Nanobody variants against an Enterobacterales phage tail protein

Target, phage tail protein: MTEKYNLKALKAALLKSDEHVIEVPMFGTKTFIRRLKAAELQANEDGMKGAIESGDMNEAARLNVELLLSCFTTPDGNRIPAASLPTVDELLAAHDNPTLVEAISTVKRHAVGTLEDAEKN

Starting nanobody, numbered sequentially: EVQLVESGGGLVQPGGSLTLSCAASGSFFSNTPFAWYRQAPGKKRELVAEIFGTGHTNYMDSVKGRFTISRDNAKNSVYLQMNSLRAEDTAVYYCAAEDLFSLNLGYSHWGQGTLVTVSS

This is the structural model for those sequences.
């Protein structure tokens, strides 16, 4: 018996991805972050280049905080509605730069696969 | 622009101790994550320890309990205290700093390195 090769199922399988959700402490609380997609990292990189070239360091900081906020999920990996998260301005107003830089570094390392499970607090 | 200058390397016997120093120049030192990397002959460069502006630290497993990374924001300096040194710790040690505006690259600023040799 020969089954027909299902090209629709192949396309769906090739697009299926694991969110790679991990638990990480940030901002004094338990958070869950997903692994950012290659396209999201590329968009952030492009925006950072533009901001740096124009000397707009505030825009560079805002782009990184936007990326950070986009990675938070529920424990099950579901996206959190924007209304349930702080705005960029609220997060920038609430925390010092070392705290924000550490959080941003953490999500970017998870995105490129350099944040090992053994490094969790 | 940040510039990093390492010092404190040298020859030491097994079981000995050394303190490496990294003097950083430039702005935003207190926000910047720093790390020590090392590279032994014929091997790839590996992360030894890192310290964030918050004071949080991470260590590679083989140095945990023997090495301590610290920072002094008043002196714009980062230190690596190395105790109970072993022959396998022989390497050129590099101080590294993360670019605050390009976190996709990780540590992007590097010193020239300081040699640590552990030999009887």
């Amino acid at each position: 018996m020969t089954e027909k090769y299902n090209l629709k199922a192949l396309k769906a399988a090739l697009l299926k991805s694991d969110e790679h959700v991990i638990e990480v402490p940030m901002f004094g609380t338990k958070t869950f972050i997903r692994r950012l997609k290659a396209a999201e990292l590329q968009a952030n990189e492009d925006g950072m280049k533009g901001a740096i070239e124009s000397g707009d360091m505030n825009e560079a900081a805002r782009l990184n905080v936007e990326l950070l906020l986009s990675c938070f999920t529920t424990p099950d990996g579901n996206r959190i509605p924007a209304a349930s998260l702080p705005t960029v301005d609220e997060l920038l107003a609430a925390h010092d730069n070392p705290t924000l830089v550490e959080a941003i570094s953490t999500v970017k390392r998870h995105a490129v696969g350099t944040l090992e499970d053994a490094e969790k607090n | 622009e940040v510039q990093l200058v390492e010092s404190g390397g040298g020859l030491v016997q097994p079981g000995g101790s050394l303190t490496l120093s990294c003097a950083a120049s430039g702005s935003f030192f207190s926000n910047t994550p720093f790390a020590w990397y090392r590279q032994a002959p014929g091997k790839k460069r590996e992360l030894v320890a890192e310290i964030f502006g918050t004071g949080h630290t991470n260590y590679m497993d083989s140095v945990k309990g023997r090495f301590t990374i610290s920072r002094d924001n008043a002196k714009n300096s980062v230190y690596l205290q190395m105790n109970s040194l072993r022959a396998e710790d022989t390497a050129v040690y590099y101080c590294a700093a993360e670019d605050l505006f390009s976190l996709n690259l990780g540590y992007s600023h590097w010193g020239q390195g300081t040699l640590v040799t552990v030999s009887s």

All structures and binding effects described here are computed, not measured.

1. The variant with S30T and L103E is predicted to bind about as well as the starting design. In CDR1, S30 only grazes target P98, and T30 makes no lasting contact. In CDR3, L103 has no stable partner, while E103 rests against target K49. That pairing of opposite charges brings no evident net gain, and the starting design remains the current lead.

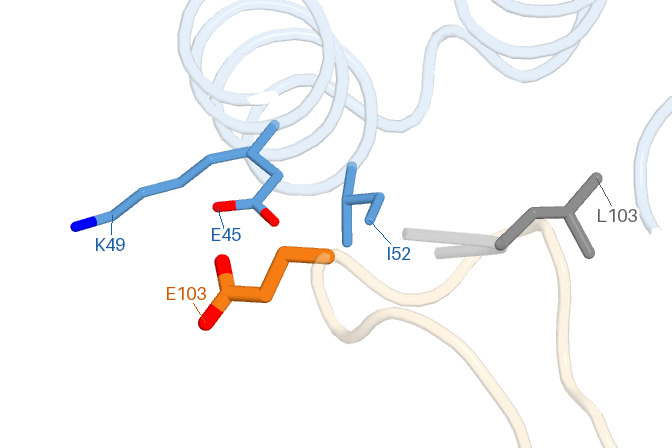
L103E near target E45, K49 and I52, with the old binder laid onto the new pose (old side chain gray, new orange, target residues blue). In every panel, a dashed line is a polar contact in that particular model; the description keeps to bonds found in a majority of the models.

2. With P33S and H56A, the nanobody is predicted to bind worse. In the current lead, P33 lies against target V101, and H56 in CDR2 touches and hydrogen-bonds to target E102. The variant cannot be placed reliably, but alanine lacks histidine's hydrogen-bonding ring and serine offers less nonpolar surface than proline. Either loss could matter, and neither replacement is kept.

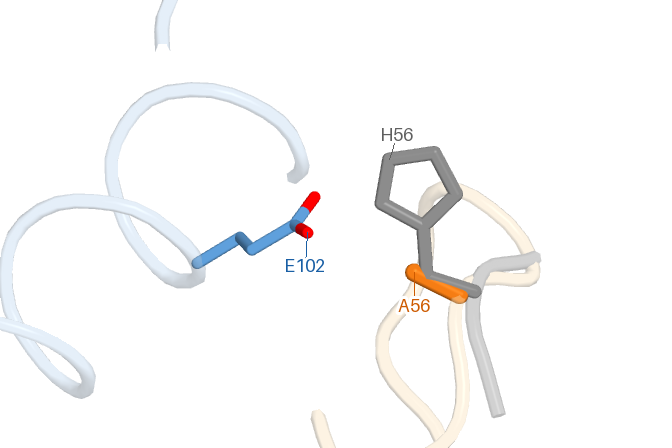
H56A beside target E102.

3. Combining L103D and Y107V also makes predicted binding worse. Binder L103 has no consistent contact to lose, whereas Y107 lies along target R109 and hydrogen-bonds to it. No dependable model of the complex emerges. Valine probably cannot replace the ring against the arginine, although the new charge at 103 may contribute. Both are dropped.

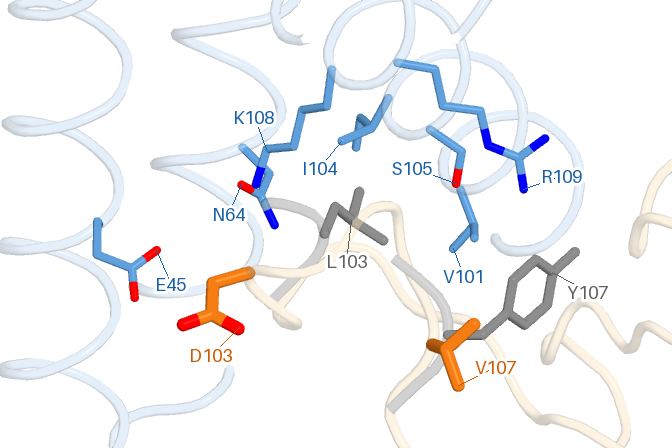
L103D and Y107V laid onto the earlier design's pose, with target residues including E45, K108 and R109.

4. The single replacement L100I is predicted to bind better. Both side chains meet target V101, but I100 adds a backbone hydrogen bond to target N64. Isoleucine branches closer to the main chain, which may settle CDR3 into a shape that suits this bond while preserving the hydrophobic contact. This variant becomes the current lead.

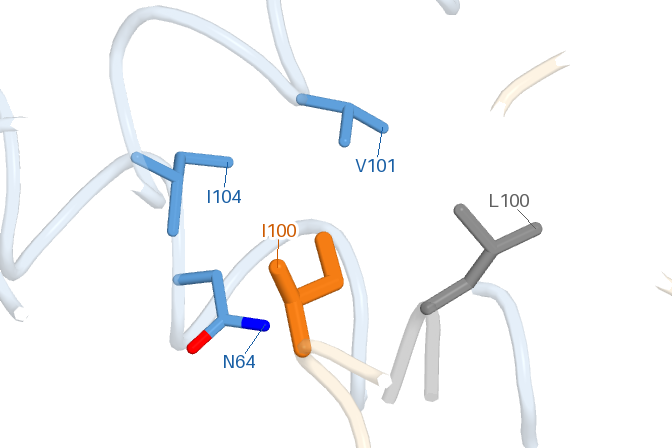
L100I with target N64, V101 and I104.

5. The pair I100Y and F101Y is predicted to bind worse than the current lead. Y100 keeps target V101 and reaches I104, but loses the backbone bond to N64. Y101 retains the contacts of F101 with target M57 and A60 but gives up M48. These losses plausibly outweigh a new hydrogen bond from binder K64 to the backbone of target N121, and the pair is set aside.

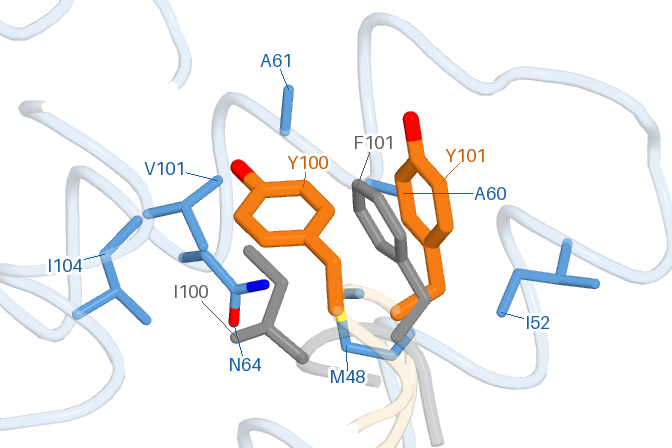
I100Y and F101Y among target M48, A60, N64, V101 and I104.

6. Predicted binding is worse with I100F and L105F. F100 touches target N64, V101 and I104 but lacks the backbone bond to N64. F105 keeps the leucine's contacts with target L41, K108 and V112 and adds E45. Both aromatic replacements at 100 lose the same bond, suggesting that a ring fits poorly there, though neither is tested alone. The current lead stands.

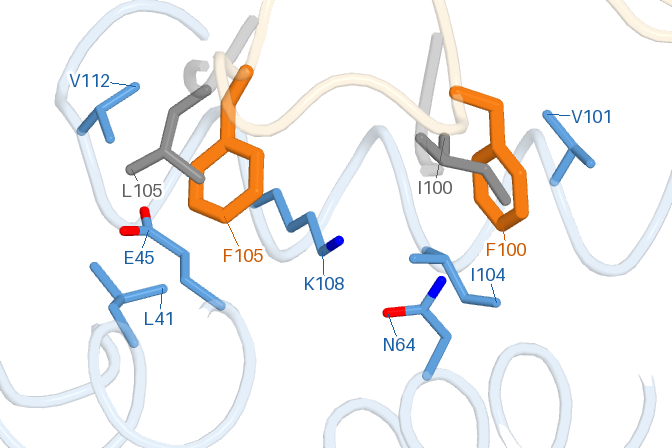
L105F and I100F with target L41, E45, N64, V101, K108 and V112.

7. A variant carrying G53R and E98S is predicted to bind far worse. In the current lead, G53 just brushes target P98, and binder E98 hydrogen-bonds to target S105. The variant has no trustworthy bound structure. Arginine may crowd a spot that suits glycine, or serine may be too short to replace the glutamate. Neither goes forward.

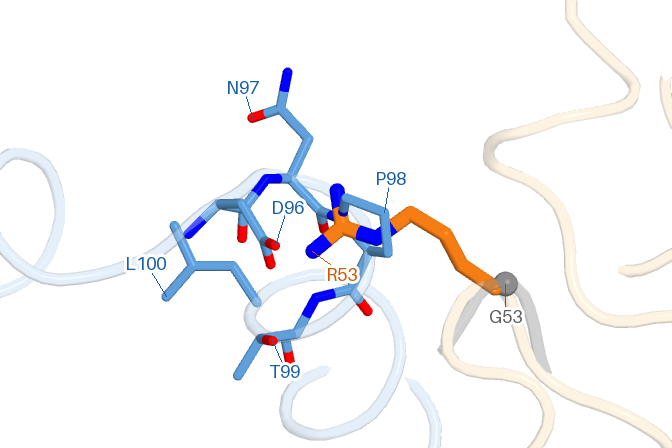
G53R laid onto the earlier design's pose, beside target D96 through L100.

8. L103V alone leaves predicted binding essentially unchanged. In the current lead, L103 now sits against target E45 and K49, and valine meets the same two residues. Either aliphatic side chain seems able to cover their hydrocarbon portions. The current lead keeps its leucine.

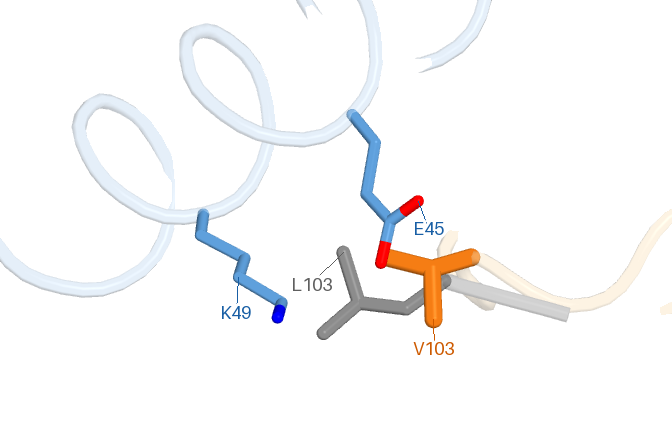
L103V next to target E45 and K49.

9. Together, P33Q and F101Y are predicted to bind far worse. Binder P33 contacts target V101, while F101 occupies a nonpolar patch formed by target M48, M57 and A60. The variant's placement is uncertain, so its contacts are unknown. Both replacements bring polar groups to hydrophobic contacts, a possible reason for the decline, and both are discarded.

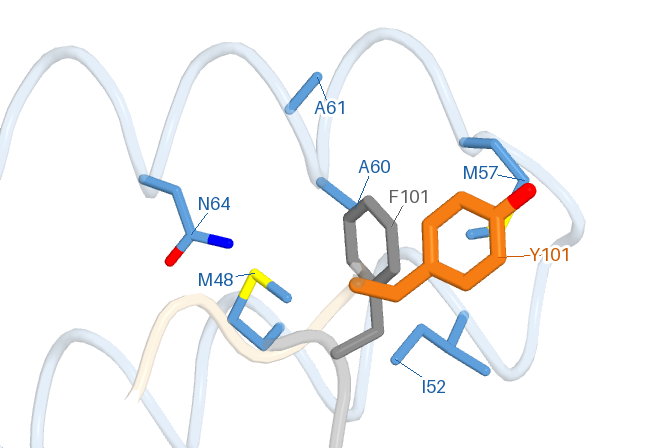
F101Y laid onto the earlier design's pose, among target M48, I52, M57 and A60.

10. With N31L and L105G, the nanobody is predicted to bind better. L31 extends the asparagine's contact with target P98 to N97 as well. G105 gives up the leucine's packing against target L41, K108 and V112, but forms a backbone hydrogen bond to T114. Nearby, binder S102 gains a backbone bond to target K108, and L103 trades target K49 for L41, while binder P33 loses target V101. Glycine may let the CDR3 backbone approach more closely, though the two effects cannot be separated. Both replacements join L100I in the current lead.

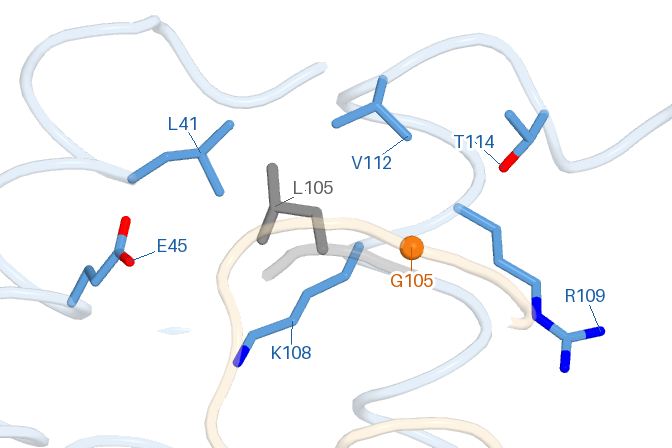
L105G with target L41, K108, V112 and T114.

11. T54L on its own is predicted to bind far worse. Binder T54 nestles against target P98, T99 and E102 and hydrogen-bonds to E102. The variant yields no reliable pose. Leucine is larger and has no hydroxyl, so it probably both removes the bond and crowds the helix. T54 stays.

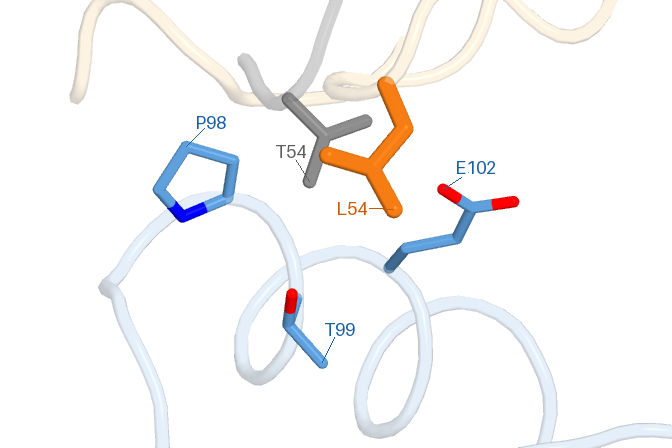
T54L beside target P98, T99 and E102.

12. Introducing G53T and S102T makes predicted binding far worse. Where glycine hardly reaches the target, T53 contacts target P98 and V101 and bonds to the P98 backbone. T102 loses serine's backbone bond to target K108 and only skims that residue and E45, although binder I100 gains a backbone bond to K108. Binder L31, L47 and T54 lose contact with target P98, A118 and T99, respectively. The added bulk may shift the whole nanobody, so the local gains come at a wider cost. The current lead is unchanged.

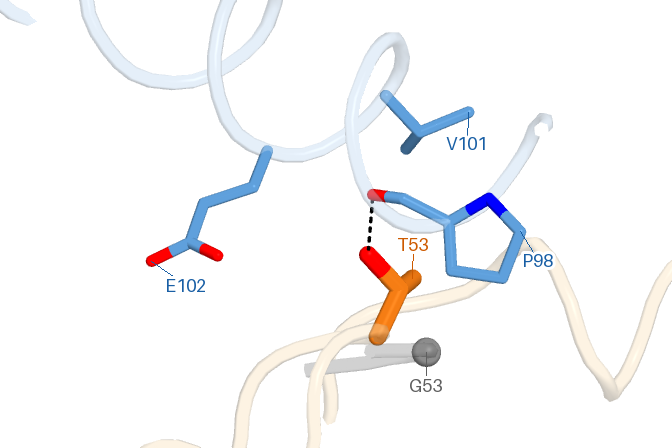
G53T against target P98, V101 and E102.

13. The variant with F52I and E98D is predicted to bind far worse. In the current lead, F52 lies across target E102 and R109, while E98 hydrogen-bonds to target S105 and forms a salt bridge with R109. The new contacts cannot be modelled with confidence. Isoleucine stays hydrophobic and aspartate stays acidic, so ring shape, side-chain reach or both appear important. Neither is adopted.

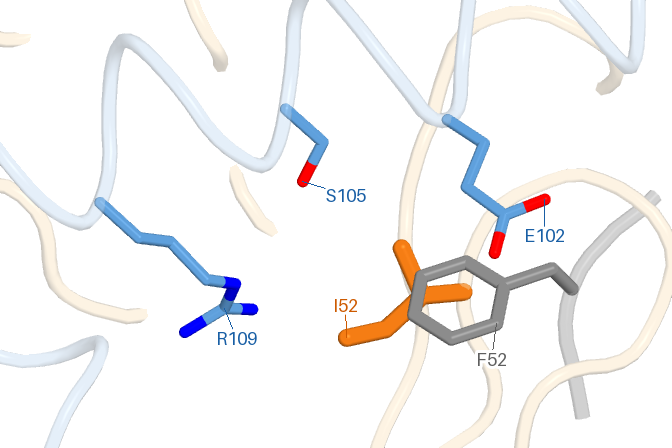
F52I with target E102, S105 and R109.

14. Y107F is predicted to bind about as well as the current lead. Both rings rest on target R109 without a hydrogen bond in these models, and binder F101 gains a contact with target M57. The ring therefore seems to matter more than its hydroxyl. Y107 is retained.

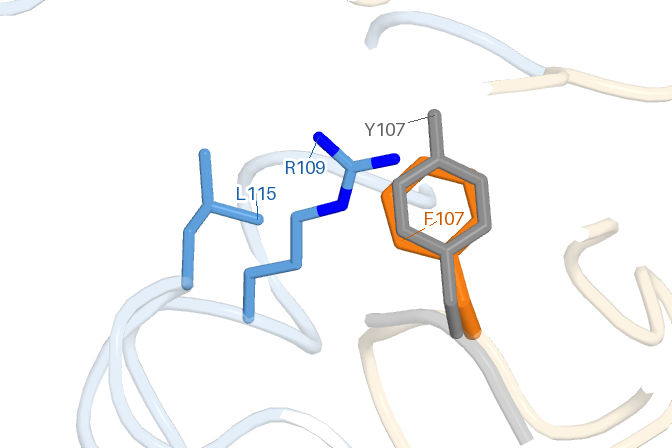
Y107F near target R109 and L115.

15. The combination of F101W and L103V is predicted to bind better. F101 touches target M48 and I52, whereas the larger W101 also covers M57 and A60. V103 keeps the leucine's contacts with target L41 and E45 and adds N44, and binder I100 regains its backbone bond to target N64. L103V alone makes little difference in variant 8, which points toward tryptophan filling the hydrophobic patch, but that comparison uses an earlier lead. Both replacements are kept.

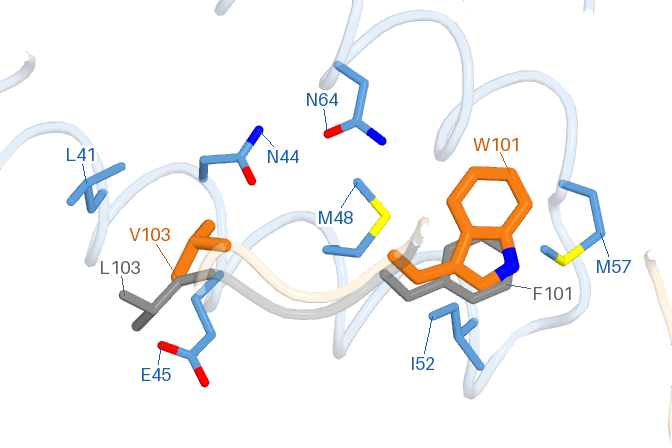
F101W and L103V among target L41, N44, E45, M48, I52 and M57.

Variant 15 is the best design overall. It carries N31L, L100I, F101W, L103V and L105G, has a confidently modelled interface, and is predicted to bind far better than the starting nanobody.

Final sequence: EVQLVESGGGLVQPGGSLTLSCAASGSFFSLTPFAWYRQAPGKKRELVAEIFGTGHTNYMDSVKGRFTISRDNAKNSVYLQMNSLRAEDTAVYYCAAEDIWSVNGGYSHWGQGTLVTVSS

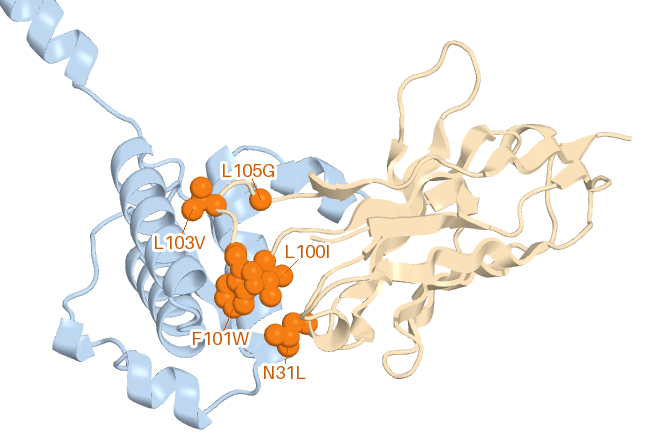
The whole final complex, with the target pale blue, the binder pale orange and side chains that differ from the start as orange spheres.

The predictions favor a binder that preserves a polar network along the target helix bearing E102, S105 and R109. Binder T54 and H56 hydrogen-bond to E102, glutamates at 50 and 98 pair with R109, and E98 also bonds to S105. Aromatic rings at binder positions 52 and 107 lie against R109, with tyrosine or phenylalanine serving at 107.

In CDR3, the predictions favor isoleucine at 100 against target V101, a large, mostly nonpolar ring at 101 over target M48, I52, M57 and A60, and leucine or valine at 103. Small residues at 102 and 105 accompany backbone bonds to target K108 and T114. Glycine at 105 is favored together with leucine at 31 in CDR1, which covers target N97 and P98.

The clearest replacement to avoid is leucine at 54. On the less direct evidence of paired replacements, the predictions also disfavor added bulk at 53 and 102, aromatic rings at 100, tyrosine at 101, shorter side chains at 98, polar residues at 33, and loss of the rings at 52, 56 or 107.